# Side-chain changes in a minibinder against bacterial NIF3

## Target and site

The target was the bacterial protein NIF3 (NGG1p interacting factor), and the sequence used may represent one domain of it.

Target sequence: MHTDRIMQLALDMAGLTEVPEDTQVYVPGKITKALVCIDADTGLLSIARDLGYDGVIVHHPQGDEAMLNLHLVMNRQLLTLTKAGVLEDEAREALRSRQFGVERNNHMRNWDYMPSVARLMRMPFMNIHYPCDLMMERIVDVHVQQRLTETGPAATVQDLTDILLEIPEFAHAKTRPAVVVGDPAAPAGKVVTAFAGGTNGGSAVVEAYWRHGVGTVMTLHMEVADILNLRQSEVKGTLVVAGHMACDSVGLNALIRVLRANGLDLTPMGGIVPGV

Starting binder, a 65-residue minibinder: MTLLEKFEEVAEEILRLMKKSKEKDYFLLIFGGIVDRYAEKAEENGKEEEFKEILERVVEKVKSE

Backbone model:
């Protein structure tokens, strides 16, 4: 299967019509047997070649435009924010600081290191980030919202974290969902699954949700400084950190199912938690 | 290719994968996501009835194969 077809299948599965800014084919080619991983390095590319793999498919951006433009994908968080009732100008302002930080951090990185090694090795190499994150967000949100409806309006934050553990990737992960702001015994209230959109929006985005009647925000991860800021916020609410590897695995396992159904031989590894 | 022509193509592809799969419930969830995303786009463009007709046609086409 050519890398262009693999990209098209990832877009189709996610209902996307264009390749997102954080997703790229670095070395095109025909893949029959690939490693699938969350993160890669030069050693992983060498191991893939030595073990007879003819491709490496990675979740996170590995270089080039996908790395340098990751912050542009964060604009897709505006839709989730406005659907939750946050005003458009408020949502843009809340996102600004984290989005600028992502842009500046990636500007400092060596965008050619991984792509150049894959080119020298002639190893077909690509990443799929936002398409998998959309699948992750939907799969988790559909399950969570259905189970919260069945539990009723008095469902607690603890009930929410227990519901997450019904999903195989969360049950099998070495991490557990964590209530990092708020009380596990409190009502969860309105729950927003804020997973897709490049990376977390930071403490300002979480506060924007809370100001607009969201009781609980779920994210994959959140920096300690932002958690401490949120604990001191005058706006009250709950933040659940669901777990980075568990969440990314939900999206990647959707891609793996679609690609295997199309005849690819895939070896999930490097942080991918089993979805069965 | 128009928005709704693309929807028909993608929907057929996923439904055919579902028909062949041992994990039908999982592919049904993927299909539901595609339907929801394209339904929102169709509504934004005033094409809700055309979307419903295409959805019914695609489901029947794959079911009858």
């Amino acid at each position: 299967m050519h890398t262009d077809r693999i990209m098209q299948l990832a877009l189709d599965m996610a209902g996307l019509t264009e390749v997102p800014e954080d997703t790229q084919v670095y070395v095109p080619g025909k893949i029959t047997k690939a490693l699938v991983c969350i993160d890669a390095d030069t050693g992983l590319l060498s191991i893939a070649r030595d073990l007879g793999y003819d491709g490496v498919i990675v979740h996170h951006p590995q270089g080039d435009e996908a790395m340098l433009n990751l912050h542009l994908v964060m604009n897709r968080q505006l839709l989730t924010l406005t659907k939750a009732g946050v005003l458009e100008d408020e949502a843009r302002e809340a996102l600004r600081s984290r989005q600028f930080g992502v842009e500046r951090n990636n500007h400092m990185r060596n965008w050619d290191y991984m792509p150049s090694v894959a080119r020298l090795m002639r190893m077909p190499f690509m990443n799929i980030h936002y398409p998998c994150d959309l699948m992750m967000e939907r799969i988790v949100d559909v399950h969570v919202q259905q189970r919260l409806t069945e539990t009723g309006p008095a469902a607690t934050v603890q009930d929410l974290t227990d519901i997450l553990l019904e999903i195989p990737e969360f049950a099998h992960a070495k991490t557990r969902p964590a209530v990092v702001v708020g009380d596990p015994a409190a009502p969860a209230g309105k729950v927003v699954t804020a997973f897709a959109g490049g990376t977390n929006g930071g403490s300002a985005v979480v506060e924007a949700y809370w100001r607009h009647g969201v009781g609980t925000v779920m994210t994959l991860h959140m920096e300690v400084a932002d958690i401490l800021n949120l604990r001191q916020s005058e706006v009250k609410g709950t933040l659940v950190v669901a777990g980075h590897m568990a969440c990314d695995s939900v999206g990647l396992n959707a891609l793996i199912r679609v690609l295997r159904a199309n005849g690819l031989d895939l070896t999930p590894m490097g942080g991918i938690v089993p979805g069965v | 290719m128009t928005l709704l022509e693309k929807f028909e193509e993608v929907a057929e592809e996923i439904l055919r994968l579902m028909k062949k799969s041992k994990e039908k419930d999982y592919f049904l969830l993927i299909f539901g996501g595609i339907v929801d995303r394209y339904a929102e786009k169709a509504e934004e463009n005033g094409k809700e009835e055309e979307f419903k007709e295409i959805l019914e046609r695609v489901v029947e086409k794959v079911k009858s194969e």

The site was largely helical. It included the target's Asp12, Met13 and the loop at Gly15, a stretch from Leu134 to Val142, and another from Ala254 to Asn262, with Lys83 nearby. The binder met it with two helices and their connecting loop.

All structures were computer models, and all binding effects were predicted from them without measurement. Each step changed the best design so far, called the reference, and was compared with it.

## Step 1: G33D

Once G33D was introduced, the predicted interaction weakened sharply. The binder's Gly33, in helix 2, had only grazed the target's Arg138, and the aspartate variant could not be placed reliably. Although aspartate can pair with arginine, the target's nonpolar Met135 and Ile139 also lay nearby, and burying a charge against them may have been costly. The change was discarded.

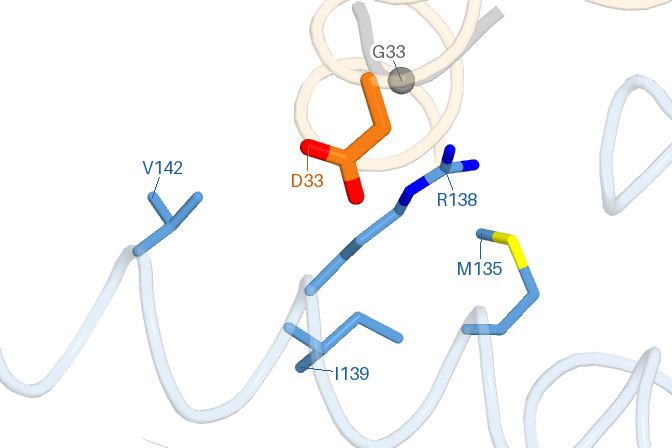
G33D near the target's Met135, Arg138, Ile139 and Val142, with the old residue in gray, the new one in orange and target residues in blue. The close-ups each come from a single predicted structure, whose polar contacts are dashed; the text counts only contacts that most of the models share.

## Step 2: L29N and R37K

As a result of L29N and R37K, much predicted affinity was lost. In helix 2, the binder's Leu29 had rested against the target's Ile139 and Val142, while its Arg37 had hydrogen-bonded to the backbone of the target's Ala14 and Gly15. The variant had no dependable binding mode. Asparagine is a poor partner for nonpolar side chains, and lysine offers fewer hydrogen-bond donors than arginine, so either could have contributed. Neither was kept.

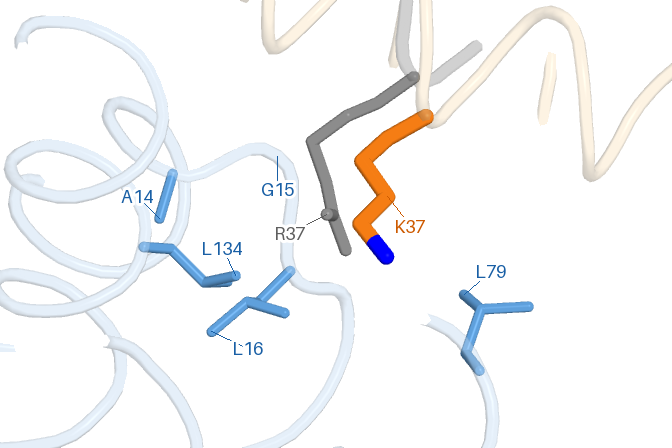
R37K beside the target's Ala14, Gly15, Leu16, Leu79 and Leu134.

## Step 3: L29Y

Under L29Y, computed affinity moved steeply downward. Leucine's contacts with the target's Ile139 and Val142 gave way to a complex too uncertain to interpret. Tyrosine is largely hydrophobic, but its rigid ring may have been too bulky for this spot. Leu29 was retained.

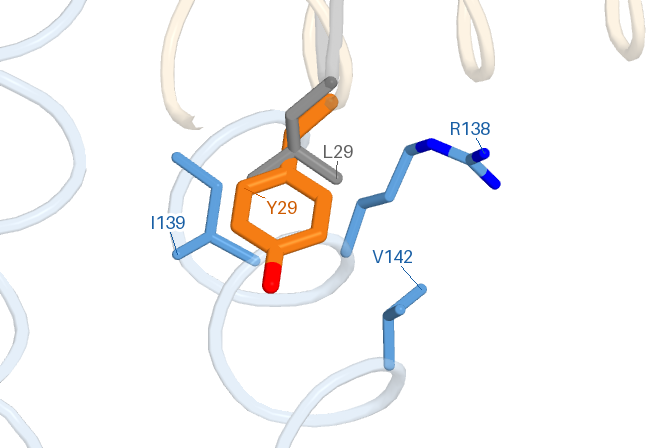
L29Y beside the target's Arg138, Ile139 and Val142.

## Step 4: V10T and G32K

V10T and G32K, applied together, yielded a binder predicted to be tighter. In helix 1, Val10 had lain against the target's Asp12, whereas Thr10 met its Met13. In helix 2, Gly32 had hardly reached the target's Arg138, whereas Lys32 lay along its Val142 and hydrogen-bonded to its Gln146. Lysine plausibly suited this position by combining a nonpolar stem with a polar tip.

The binder also shifted. Its Glu13 left the like-charged Asp12 and hydrogen-bonded to the target's Asn262, although its Tyr26 lost a hydrogen bond to the backbone of the target's Ala254. The gain could not be assigned to either change, and both entered the new reference.

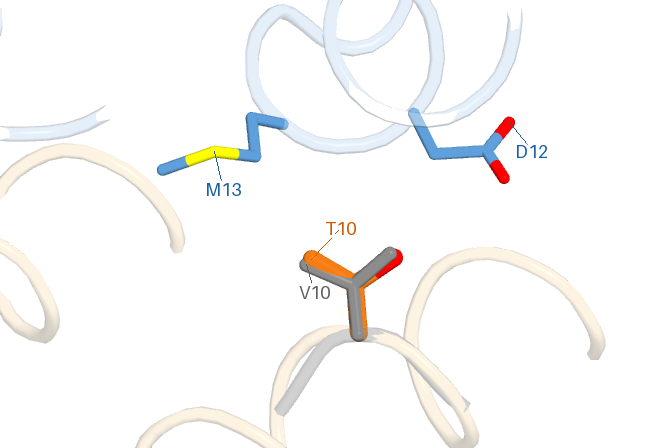
V10T near the target's Asp12 and Met13, with the old binder laid onto the new pose.

## Step 5: R37K

The R37K variant probably bound much less strongly, according to the prediction. In the reference, the binder's Arg37 hydrogen-bonded to the backbone of the target's Ala14 and Gly15 and touched Gly15, Leu134 and the like-charged Arg138. With lysine, no trustworthy complex emerged. Because the charge was preserved, arginine's flat, hydrogen-bonding guanidinium group seemed to be what mattered. Arg37 stayed.

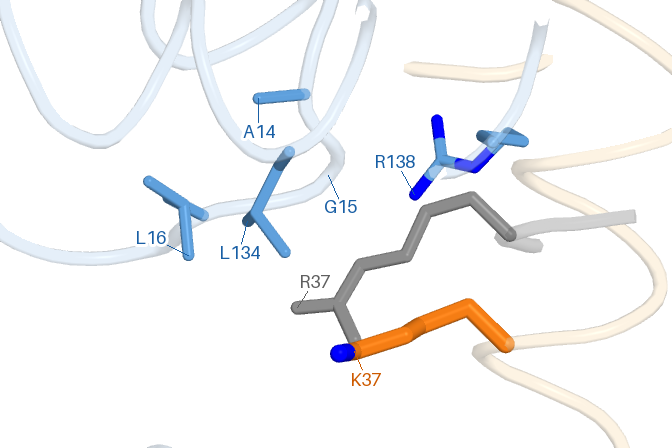
R37K among the target's Ala14, Gly15, Leu16, Leu134 and Arg138.

## Step 6: D36E and E40L

Taken as a pair, D36E and E40L gave a variant expected to bind far less tightly than the reference. In helix 2, Asp36 had formed a salt bridge with the target's Arg138 and touched its Val142, and Glu40 had bridged to its Lys83 and Arg138. Neither replacement held a consistent contact. The binder shifted, returning its Glu13 to the vicinity of the target's Asp12. Leucine cannot form a salt bridge, and the longer glutamate may have misplaced its charge, but their effects were not separated. Both were dropped.

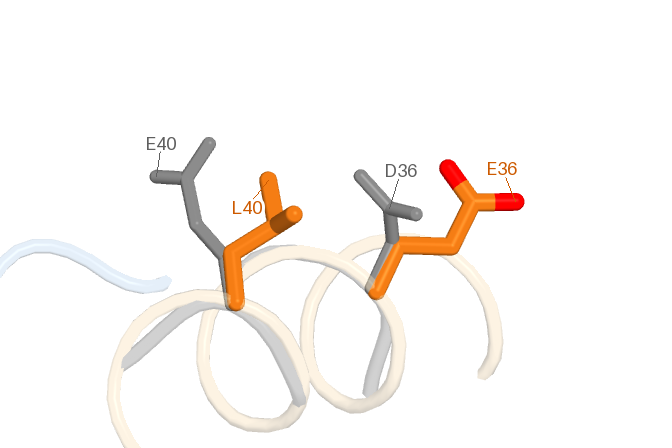
D36E and E40L, with the old binder laid onto the new pose and no target residue close enough to be drawn.

## Step 7: K6H and Y26H

Once K6H and Y26H were in place, the modelled interaction weakened greatly. Lys6, in helix 1, had only skimmed the target around Asp12. Tyr26, in helix 2, had contacted the target's Pro168, Glu169, Arg257, Gly275 and Val276 and hydrogen-bonded to Glu169. The variant's placement was unreliable. Histidine is shorter than tyrosine and, unlike lysine, mostly uncharged, so either change could have removed something useful. Neither was carried forward.

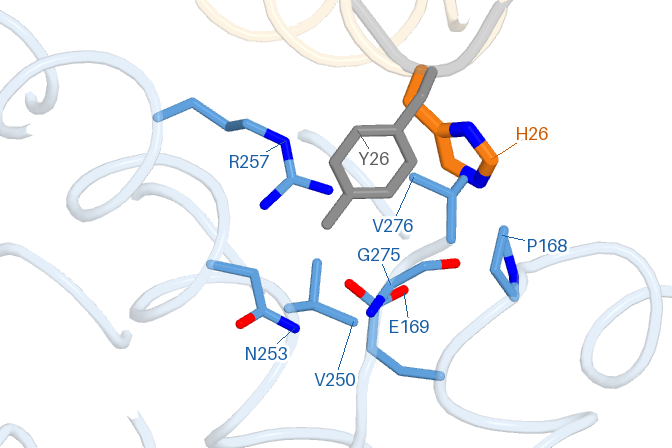
Y26H near the target's Pro168, Glu169, Arg257 and Val276, with the variant laid onto the earlier design's pose.

## Step 8: E23S

As a result of E23S, predicted affinity fell substantially. Glu23, in the binder's loop, had formed a salt bridge with the target's Arg257 and touched its Val276. Ser23 made no lasting contact, and the binder's Thr10 also lost the target's Met13. Serine presumably lacked both the reach and the charge to hold the arginine. Glu23 was retained.

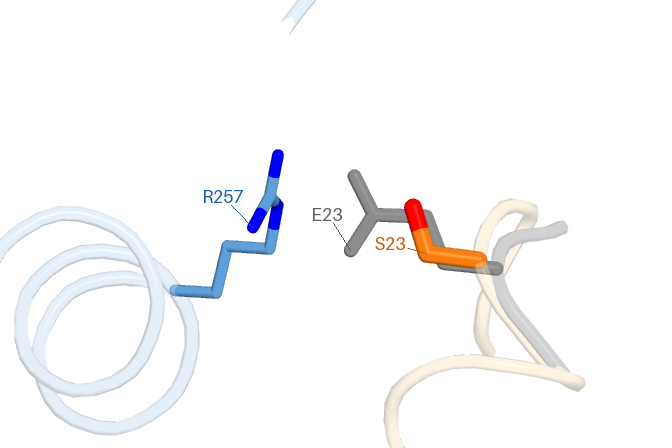
E23S near the target's Arg257, with the old binder laid onto the new pose.

## Step 9: D36N and E40F

Under D36N and E40F, computed affinity dropped a long way. Asn36 still touched the target's Val142, but a hydrogen bond replaced the salt bridge to Arg138. Phe40 leaned against the target's Leu79 and Lys83 in place of the bridges to Lys83 and Arg138. The binder's Glu23 and Tyr26 also lost contact with the target's Val276. Neutral contacts apparently could not replace charge pairing on this basic patch, although neither change was tested alone. Both were discarded.

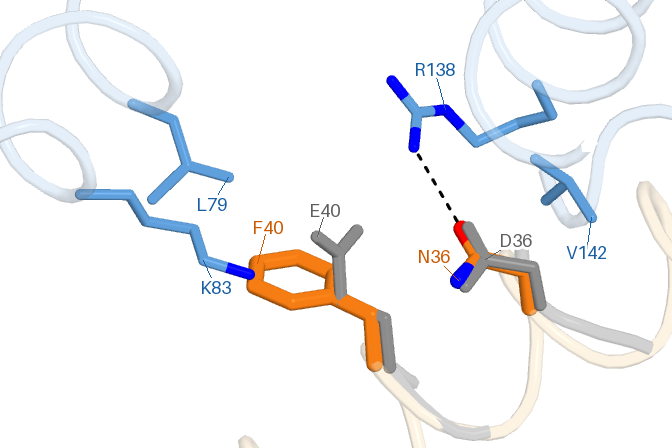
D36N and E40F beside the target's Leu79, Lys83, Arg138 and Val142.

## Step 10: K6E

K6E, applied to the reference, yielded a much looser binder in the prediction. The binder's Lys6 had only brushed the target's Gln8, Asp12, Leu16 and Thr17, yet the glutamate variant had no credible docked position. Those light contacts did not explain so large an effect, but repulsion from Asp12, the salt-bridge partner of Lys6 in the starting design, was a plausible cause. Lys6 stayed.

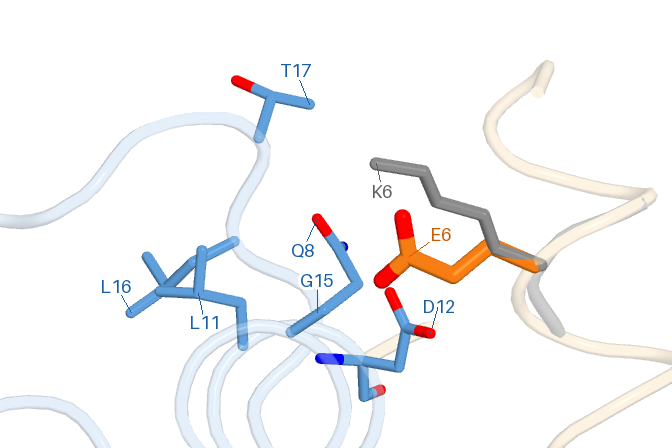
K6E near the target's Gln8, Asp12, Leu16 and Thr17, with the variant laid onto the earlier design's pose.

## Step 11: I14Y

The I14Y variant was predicted to bind about as strongly as the reference. Ile14, in helix 1, had just reached the target's Met13 and Val258. Tyr14 pressed against both and against Asp12, and hydrogen-bonded to the Met13 backbone. However, the binder shifted. Its Leu17 left the target's Ala261, and its Glu13 exchanged the hydrogen bond to Asn262 for a salt bridge with Arg5 and an unfavorable approach to Asp12. Gains and losses appeared to cancel, and the reference was unchanged.

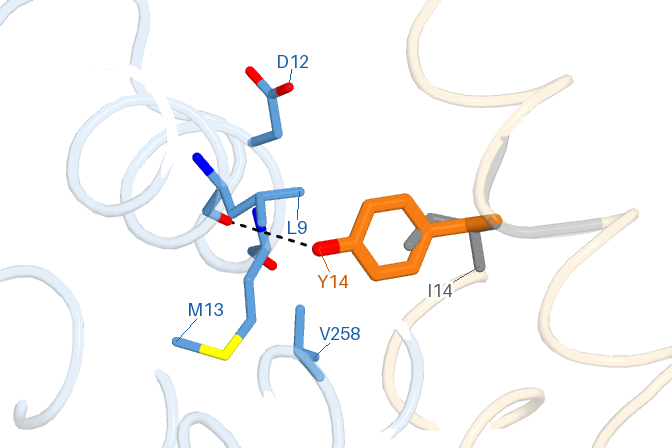
I14Y near the target's Leu9, Asp12, Met13 and Val258, with the old binder laid onto the new pose.

## Step 12: G33V

Taken alone, G33V gave a variant expected to bind more tightly than the reference. Gly33 had made only marginal contact with the target's Arg138, Ile139 and Val142, whereas Val33 nestled against Met135, Arg138 and Ile139. Elsewhere, the binder's Glu13 gained a salt bridge with the target's Arg5 and its Ile14 met Val258, while its Glu23 lost Val276 and its Tyr26 lost Pro168. Valine seemed to fill a mostly nonpolar gap, an interpretation that also fitted the result with aspartate in step 1. This variant became the reference.

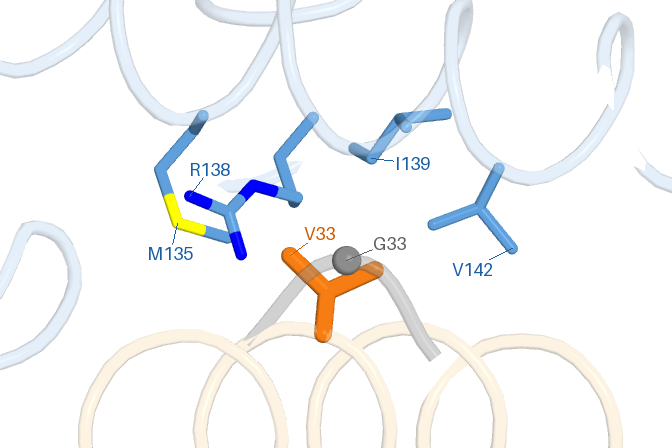
G33V beside the target's Met135, Arg138, Ile139 and Val142.

## Step 13: I34T

Once I34T was introduced, the predicted interaction became far weaker. Ile34, in helix 2, had sat against the target's Met13. Thr34 kept that contact and added a hydrogen bond to the Met13 backbone, but the binder's Ile14 and Leu17 lost the target's Val258, and its Glu13 lost Asn262. The larger, nonpolar isoleucine may have helped seat helix 1, a role that the new hydrogen bond did not replace. Ile34 was retained.

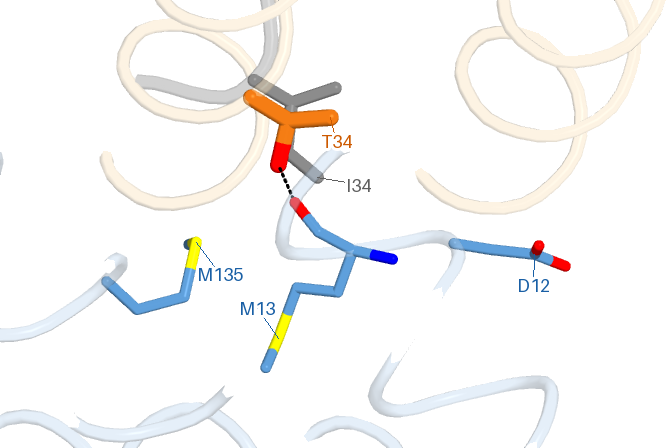
I34T near the target's Asp12, Met13 and Met135.

## Step 14: K6R and I34T

As a result of K6R and I34T, predicted affinity was lost. Arg6 preserved the salt bridge that Lys6 made with the target's Asp12 and added close contact with that residue. Thr34 again hydrogen-bonded to the target's Met13 backbone, with the same losses at Val258 and Asn262. The decline was milder than with I34T alone, suggesting partial compensation by arginine, but K6R was never tested by itself. Neither change was kept.

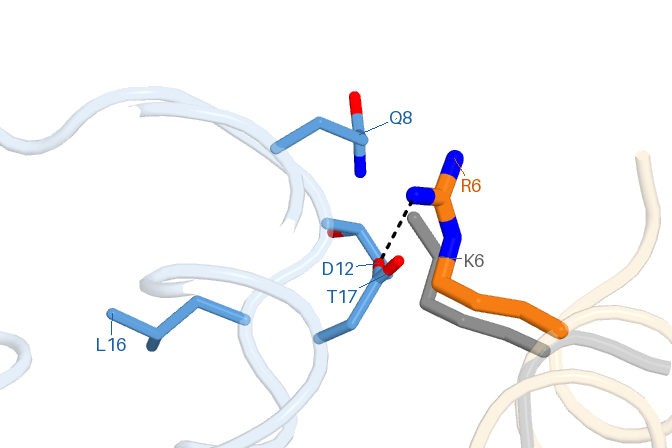
K6R near the target's Gln8, Asp12, Leu16 and Thr17.

## Final design

The best design was the step 12 variant, carrying V10T, G32K and G33V. It was predicted to bind far better than the starting binder, and its interface was modelled with confidence. The contacts of Lys32 seen in step 4 were not among those of the final model.

Final sequence: MTLLEKFEETAEEILRLMKKSKEKDYFLLIFKVIVDRYAEKAEENGKEEEFKEILERVVEKVKSE

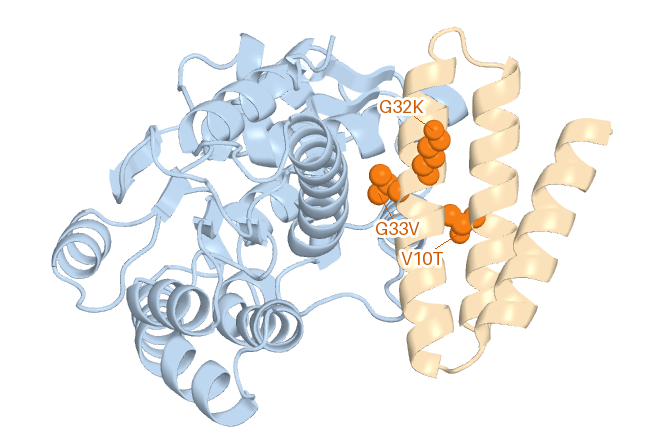
The final complex, with the target in pale blue, the binder in pale orange and the side chains that differ from the start as orange spheres.

## What the predictions favor

The predictions favored a nonpolar center on helix 2, with valine at binder position 33 against the target's Met135 and Ile139, isoleucine at 34 against its Met13, and leucine at 29. The binder's Ile14, Leu17, Tyr26, Phe27 and Ile30 covered the target helix from Ala254 to Ala261, although they were less thoroughly tested. Thr10 and Lys32 were favored as a pair.

Around this center, the models preferred complementary charges: a basic residue at binder position 6 for the target's Asp12, glutamate at 23 for its Arg257, and Asp36 with Glu40 for its Arg138 and Lys83. Binder position 37 called for arginine, which hydrogen-bonded to the target backbone.

The predictions argued against an acid at 6 or 33, tyrosine at 29, serine at 23, threonine at 34, lysine at 37, and neutralizing 36 and 40 together. Extra local contacts did not reliably improve predicted binding when others were lost across the interface.